# Side-chain swaps in an antibody Fv modelled against Sigma-24

## The helical surface

The surface covered by this antibody Fv lay on the helices of Sigma-24, from Gammaproteobacteria, where exposed hydrophobic side chains were interspersed with amides and charged groups. All structures and binding effects described here were computed, and none was measured.

Target sequence: MSEQLTDQVLVERIQKGDKNAFNVLVVRYQNKVAALVSRYVPQADVPDVVQESFIKAYRALASFSR

Starting Fv: VH: EVQLLESGGGLVQPGGSLRLSCAASGFTFSKYGMNWVRQAPGKGLEWVSSINSESILTYYADSLKGRFTISRDNSKNTLYLQMNSLRAEDTAVYYCARTDKRKTDIWGQGTLVTVSS VL: QSVLTQPPSASGTPGQRVTISCTGTSSFNIGKRLVSWYQQLPGTAPKLLIYGNDKRASGVPNRFSGSKSGTSASLAISGLRSEDFADYYCGTLDSSTNQYVFGGGTRLEIK

The two are predicted to dock like this:
């Protein structure tokens, strides 16, 4: 099996502006985040809340550069 | 009027590459998510890829196996699909479509990609 | 191969009402998901008919209606007309992967 990049490597790339690295992180955690969110909001709203959560995470990671 | 117009389709050999474009007009392109959807001749619709308004979130159908890349240039009101390592099974009409959350309300007319020797 | 199952064909006569079903496979429950319906006339691009299970898109006549009950979604077309000859697709977002999925499509023939 191909080895996946670690979360730490992905975060470092994201902080340098690599949005493709963020896509890898999103794919990795989409199901887990959706499962968590589904405990607190109606299922019809889950996709929107999950997307908002990832967008906020991206913005936080990207602004935490240095 | 609100319009989407795909271009860049054509005949390509297996293993080749193409880049599709989708020109948007009549709405604020940067406010909307965008999709590519394809339809093989005589077959049903197959979702290919999605991108959010800011290019932060991108998603791909598993069947693409990392061969395609969606992108957009909001300054040019244009959506792109870079297709690499093309196979006969990628032969389809490719549509771009606008999404406002889960309402996919505007579709282009499609561009035909034919992958054949 | 889709997680959404539609009958491959349906038929009716002018003036009749028909329904087209869309059900998730045993592993894909659409009961709490938002379902959309699309019409594709021969040789044309798809067109949104219904979104949010039961909301008509702009310009869609009220003889098209959507509903969802339990794990099945339905598109109903009343007052059938010859121009309703088309393929009809259901679609929904798989929230666990955020990937969109279409049903296999239903060819509606007007006899």
């Amino acid at each position: 099996m191909s080895e996946q990049l670690t979360d730490q490597v992905l975060v470092e790339r994201i902080q340098k502006g690599d949005k493709n690295a963020f896509n890898v992180l999103v794919v990795r955690y989409q199901n887990k985040v959706a499962a968590l969110v589904s405990r607190y909001v109606p299922q019809a709203d889950v996709p929107d809340v999950v997307q908002e959560s990832f967008i906020k995470a991206y913005r936080a990671l990207a602004s935490f550069s240095r | 009027e609100v319009q989407l117009l795909e271009s860049g389709g054509g005949l390509v050999q297996p293993g080749g590459s193409l880049r599709l474009s989708c020109a948007a007009s009549g709405f604020t392109f940067s406010k909307y998510g965008m999709n590519w959807v394809r339809q093989a001749p005589g077959k049903g619709l197959e979702w290919v890829s999605s991108i959010n308004s800011e290019s932060i979130l991108t998603y791909y159908a598993d069947s693409l196996k990392g061969r395609f890349t969606i992108s957009r240039d909001n300054s040019k009101n244009t959506l792109y699909l870079q297709m690499n390592s093309l196979r006969a099974e990628d032969t389809a009409v490719y549509y771009c479509a606008r999404t406002d959350k889960r309402k996919t309300d505007i579709w282009g007319q499609g561009t035909l990609v034919t992958v054949s020797s | 191969q889709s997680v959404l199952t539609q009958p491959p064909s349906a038929s009716g006569t002018p003036g009749q009402r028909v329904t087209i079903s869309c059900t998730g496979t045993s592993s894909f429950n659409i009961g709490k998901r938002l379902v959309s319906w699309y019409q594709q006339l021969p040789g044309t691009a798809p067109k949104l008919l219904i979104y949010g299970n039961d909301k008509r898109a702009s310009g869609v006549p009220n003889r098209f209606s959507g509903s969802k009950s339990g794990t099945s979604a339905s598109l109903a077309i009343s007052g059938l007309r010859s121009e309703d000859f088309a393929d009809y697709y259901c679609g929904t977002l798989d929230s666990s992967t955020n990937q969109y999925v279409f049903g296999g499509g239903t060819r509606l023939e007007i006899k």

Numbering is sequential along each chain. Antibody residues carry the prefix VH or VL, and residues without one belong to the target.

Initially, CDR-H2 covered Phe22, Val26, Ile55 and Tyr58, with polar links to Lys19, Asn23, Gln30 and Arg59. CDR-H3 reached Ala44 and Asp48, CDR-L1 rested on Gln43 and Ala44, and CDR-L3 met Gln30, Asn31, Pro47 and Gln51. Each design was built on and compared with the current lead, beginning with this Fv.

## CDR-H2 and the light-chain loops

Design 1 combined VH S55F with VL L34I, and predicted affinity fell sharply. VH Ser55 had only grazed Lys19, while VL Leu34 had rested against Ala44. The variant could not be placed reliably on the target, so no new contacts were available to explain the loss. Both swaps were dropped.

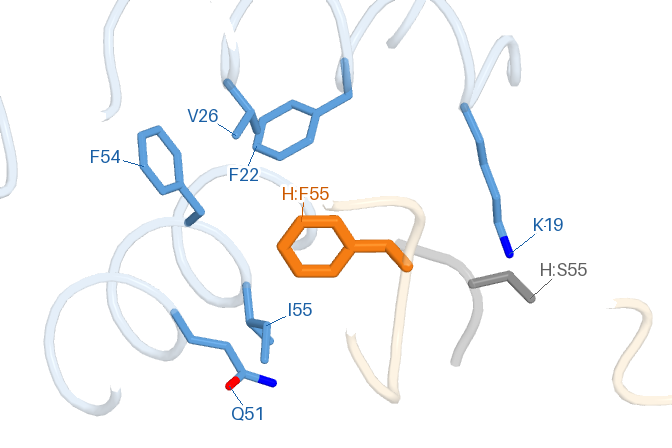
VH S55F is shown with target residues including Lys19 and Phe22, with the old side chain gray, the new one orange and the target blue. Throughout, dashed lines are the polar contacts of just the one model drawn; the discussion ignores those that don't recur across predictions.

Design 2, the single swap VL S96Y, was predicted to be advantageous and became the current lead. Tyrosine preserved the serine's backbone hydrogen bond to Asn31, added packing against Asn31, Ala34 and Ala35, and hydrogen-bonded to Ser38. Small alanine side chains leave room for a ring to lie against a helix, which probably explained the gain.

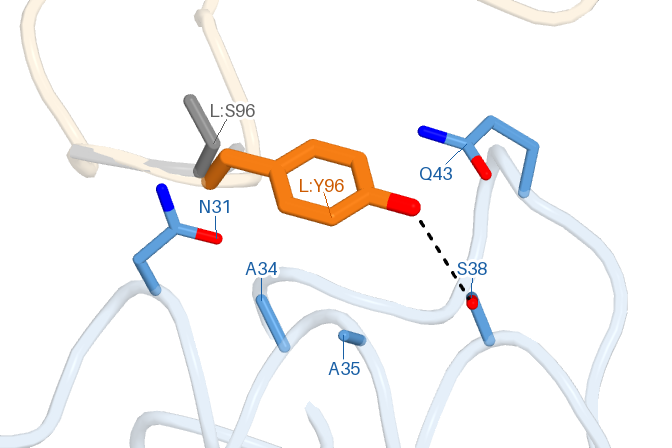
VL S96Y is shown with target Asn31, Ala34, Ala35 and Ser38.

With VH T58M and VL S95V, design 3 raised predicted affinity, and both swaps were kept. VH Thr58 had hydrogen-bonded to Asn23; methionine bonded to it through the backbone and also lay against it. VL Val95 gave up the serine's hydrogen bonds to Gln30 and Gln43 and nestled among Gln43, Val46 and Pro47, while VL Tyr96 lost its bond to Ser38. Added nonpolar contact may have outweighed these losses, although neither swap was tested alone.

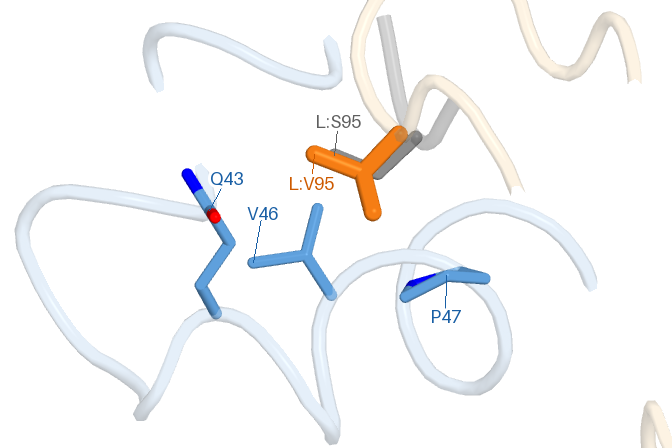
VL S95V appears with target Gln43, Val46 and Pro47.

Predicted affinity fell in design 4, which carried VH S55G and VL Y96N. Glycine, like serine, only brushed Lys19. Asparagine retained the backbone bond to Asn31 but lost the tyrosine's packing on Ala34 and Ala35, and VH Glu54 lost its bond to Lys19. Uncovering the alanines plausibly contributed, and design 3 remained the current lead.

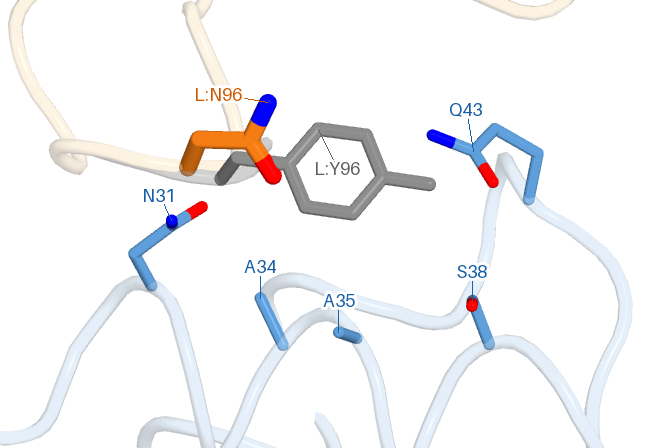
VL Y96N is drawn with target Asn31, Ala34 and Ala35.

Design 5 paired VL R33E with VL Y96N and was predicted to be severely damaging. VL Arg33 had made marginal contact with Gln43, whereas glutamate found no lasting partner. The asparagine now merely skimmed Gln30, Asn31 and Ala34. The charge reversal may have compounded the removal of the ring, and neither swap was retained.

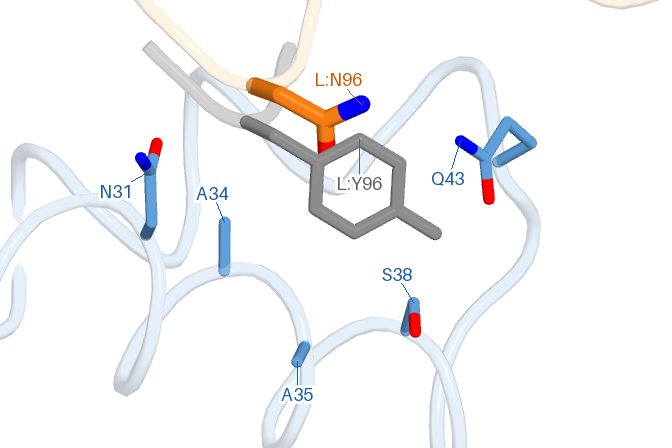
VL Y96N in design 5 is shown with target Asn31, Ala34, Ala35 and Ser38.

VH E54D, VL K32P and VL V95I together lowered predicted affinity steeply in design 6, which was set aside. All three new residues kept their predecessors' partners, and only the packing of VH Leu57 on Phe54 disappeared. The contacts did not explain so large a fall, though proline might have strained CDR-L1.

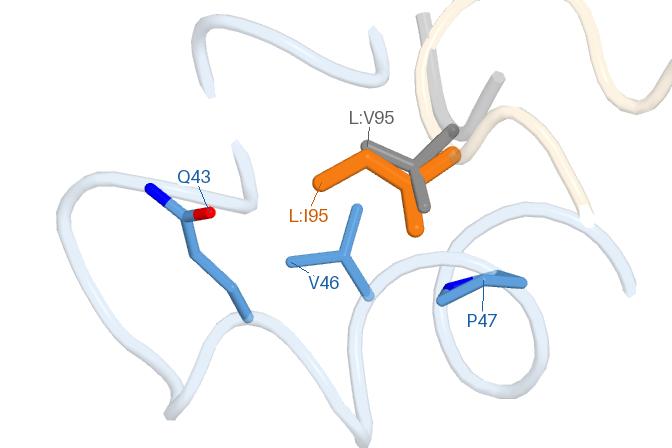
VL V95I is shown with target Gln43, Val46 and Pro47.

## Around target Gln30

Design 7 introduced VL L34T, VL Y96M and VL N98I, a combination predicted to be damaging. VL Ile98 pressed on Gln30, which the asparagine had scarcely reached, but VL Thr34 largely lost the leucine's contact with Ala44. VL Met96 still covered Ala34 and Ala35, yet lacked the backbone bond to Asn31. With packing on Asn23, Gln30 and Gln43 also lost elsewhere, the costs apparently exceeded the gain, and the current lead stood.

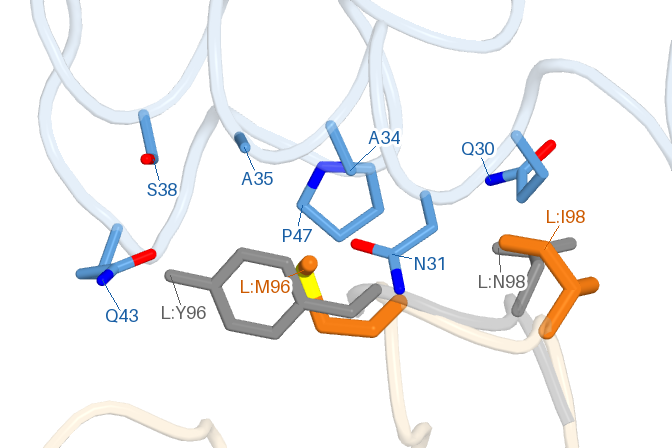
VL Y96M and VL N98I appear with target Gln30, Asn31, Ala34, Ala35 and Pro47.

In design 8, VH Y59N and VL T97V produced a large fall in predicted affinity. VH Tyr59 had lain across Val26 and Gln30 and hydrogen-bonded to the latter, whereas asparagine kept only a faint contact with Gln30. VL Val97 formed a backbone bond to Gln30 that threonine had lacked, but this seemingly could not make up for the missing ring. The pair was discarded.

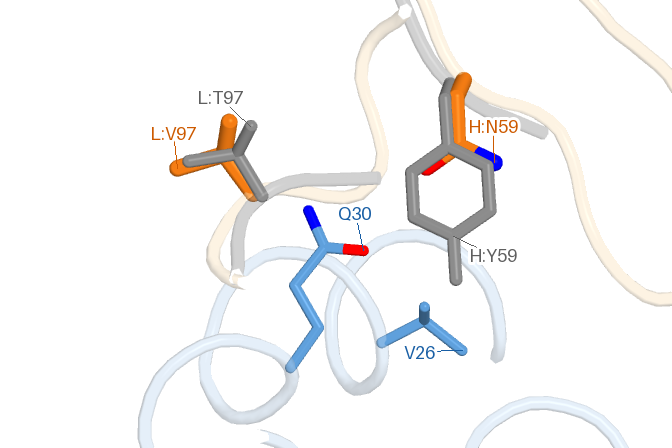
VH Y59N and VL T97V are drawn with target Val26 and Gln30.

## The hydrophobic patch under CDR-H2

Design 9, with VH S55K and VH L57A, was predicted to be highly damaging and was not kept. VH Ser55 had been peripheral, but VH Leu57 had sat among Val26, Gln51, Phe54 and Ile55. No dependable model of the new complex emerged. Alanine would be expected to leave that site underfilled, although lysine near Lys19 could also have been unfavorable.

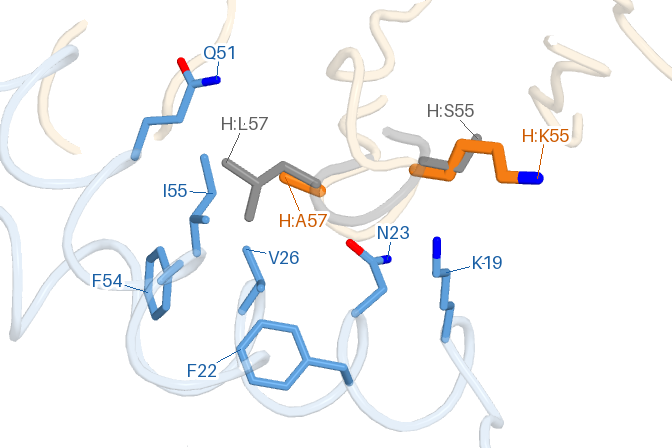
VH L57A and VH S55K are shown with target Lys19, Val26, Gln51, Phe54 and Ile55.

Predicted affinity also dropped far below that of the current lead with VH L57E and VL Y96W in design 10. The binding geometry was uncertain, so any explanation was tentative. Burying a carboxylate in the leucine's largely nonpolar site would probably be costly, and whether tryptophan could replace tyrosine over Ala34 and Ala35 remained unresolved.

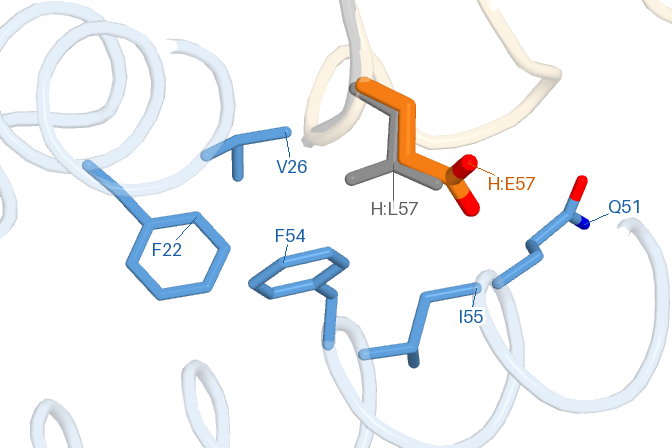
VH L57E, with the variant laid onto the earlier design's pose, is shown with target Val26, Gln51, Phe54 and Ile55.

Design 11 carried VH I56W and VL V95W, and predicted affinity fell heavily. VH Ile56 had fitted against Phe22, Ile55 and Tyr58, and VL Val95 against Gln43, Val46 and Pro47. The variant had no well-defined placement, perhaps because one or both sites lacked room for an indole. Design 3 was again retained.

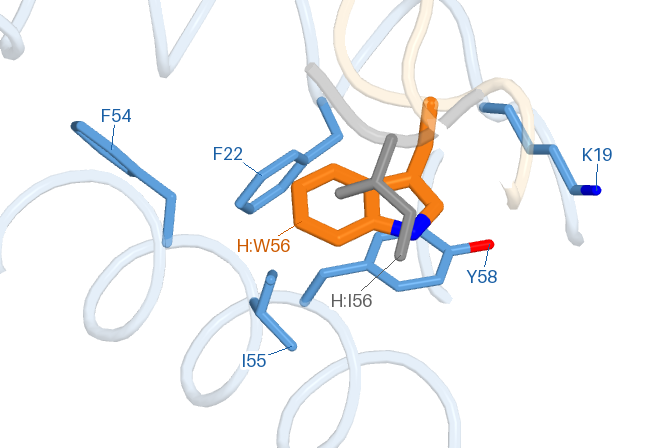
VH I56W appears with target Phe22, Ile55 and Tyr58.

Design 12 carried VH I56L and VL L34Y, and predicted affinity rose, making it the current lead. Leucine kept the isoleucine's contacts with Phe22 and Tyr58, exchanged Ile55 for Lys19, and added a backbone hydrogen bond to Asn23. VL Tyr34 rested on Ala44 as its predecessor had, while nearby VL Lys32 gained a main-chain bond to that alanine. Both loops may have settled more closely onto the target, but the swaps' contributions could not be separated.

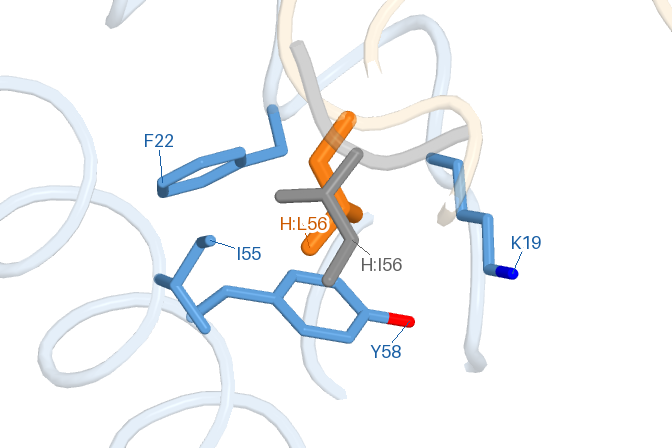
VH I56L appears with target Lys19, Phe22, Ile55 and Tyr58.

## The margins of the interface

VL T97V alone, in design 13, was predicted to be damaging and was dropped. Threonine had lightly touched Gln30 and Asn31, and valine grazed only Gln30. VL Val95 gained contacts with Gln30, Ala34 and Val46, but VH Leu56 lost its backbone bond to Asn23. These mixed changes gave no clear reason for the decline.

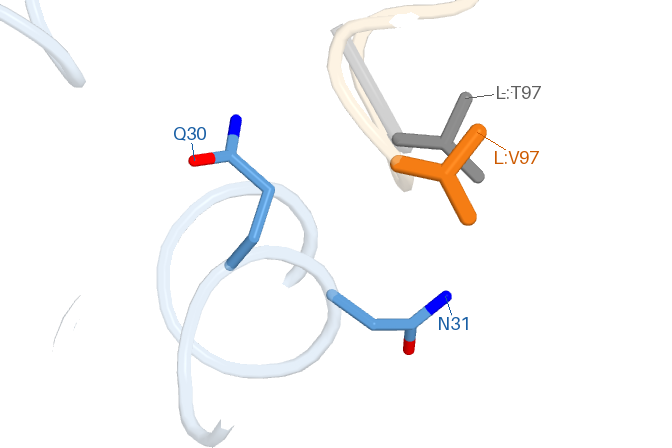
VL T97V is drawn with target Gln30 and Asn31.

The swap in design 14, VH K103R, was predicted to be tolerated, with essentially no change. Neither lysine nor arginine engaged the target persistently, consistent with a neutral exchange of positive side chains outside the contact area. Design 12 remained the current lead.

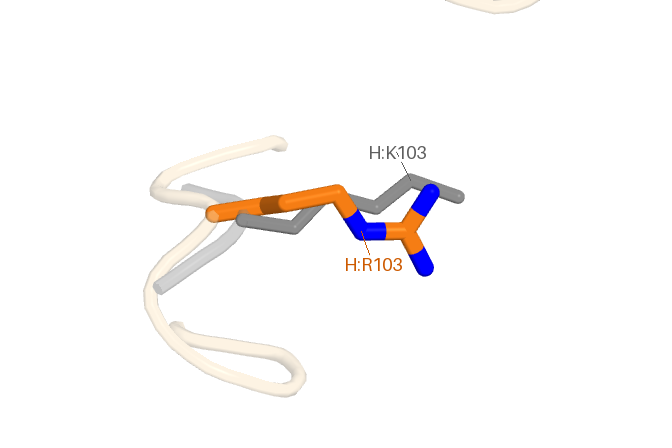
VH K103R is shown with no target residue close enough to be drawn.

Design 15 combined VH S53A, VH S55Q and VL N98G; predicted affinity rose, and all three were kept. Like the residues they replaced, VH Ala53 had no steady partner, VH Gln55 only brushed Lys19, and VL Gly98 hardly reached Gln30. VL Val95 gained a backbone bond to Gln30 and packing on Ala34 and Val46, while VH Glu54 lost its salt bridge to Arg59. An indirect effect on loop shape was possible, but the same VL Val95 gains had appeared in design 13 and could not by themselves explain the rise.

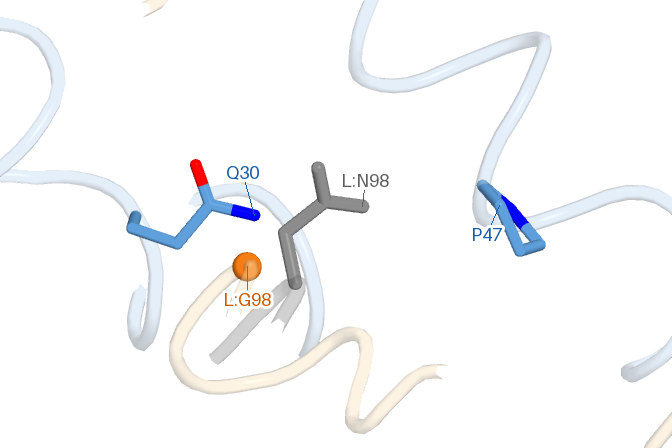
VL N98G is shown with target Gln30 and Pro47.

## The whole interface

Design 15 was the best overall, with a confidently modelled interface and predicted affinity far above that of the starting Fv. It carried S53A, S55Q, I56L and T58M in VH, and L34Y, S95V, S96Y and N98G in VL.

Final Fv: VH: EVQLLESGGGLVQPGGSLRLSCAASGFTFSKYGMNWVRQAPGKGLEWVSSINAEQLLMYYADSLKGRFTISRDNSKNTLYLQMNSLRAEDTAVYYCARTDKRKTDIWGQGTLVTVSS VL: QSVLTQPPSASGTPGQRVTISCTGTSSFNIGKRYVSWYQQLPGTAPKLLIYGNDKRASGVPNRFSGSKSGTSASLAISGLRSEDFADYYCGTLDVYTGQYVFGGGTRLEIK

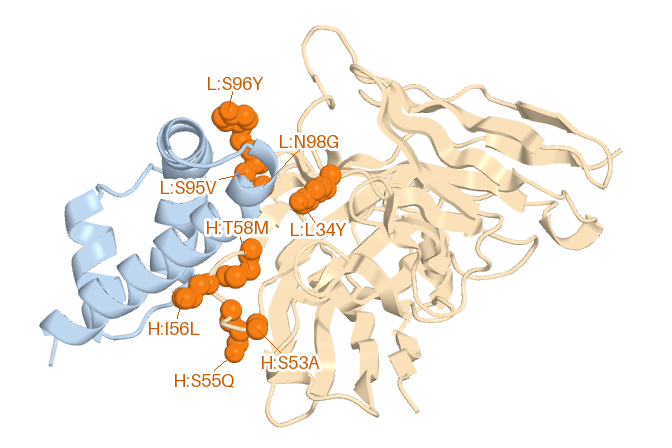
The final complex is shown with the target pale blue, the Fv pale orange and the side chains that differ from the start as orange spheres.

The predictions favored medium-sized hydrophobic residues, VH Leu56 and VH Leu57, over the patch formed by Phe22, Val26, Phe54, Ile55 and Tyr58. Beside them, they favored VH Met58 on Asn23 and VH Tyr59 across Val26 and Gln30. In the light chain they favored compact VL Val95 against Val46 and Pro47, VL Tyr34 on Ala44, and VL Tyr96 over Ala34 and Ala35, the only gain traced to a single swap. VH Arg102, which paired with Asp48 and bonded to the Ala44 backbone, and VL Leu93, on Pro47, also carried the interface but were never varied.

The predictions disfavored valine at VL 97. They also went against designs that shortened or charged VH 57, replaced the tyrosine at VH 59 or VL 96, put tryptophan at VH 56, or enlarged VL 95 beyond valine, although those warnings rested on combined swaps. Overall, they favored closely fitting aliphatic side chains and tyrosine rings, supported by backbone hydrogen bonds to Lys19, Asn23, Gln30 and Asn31.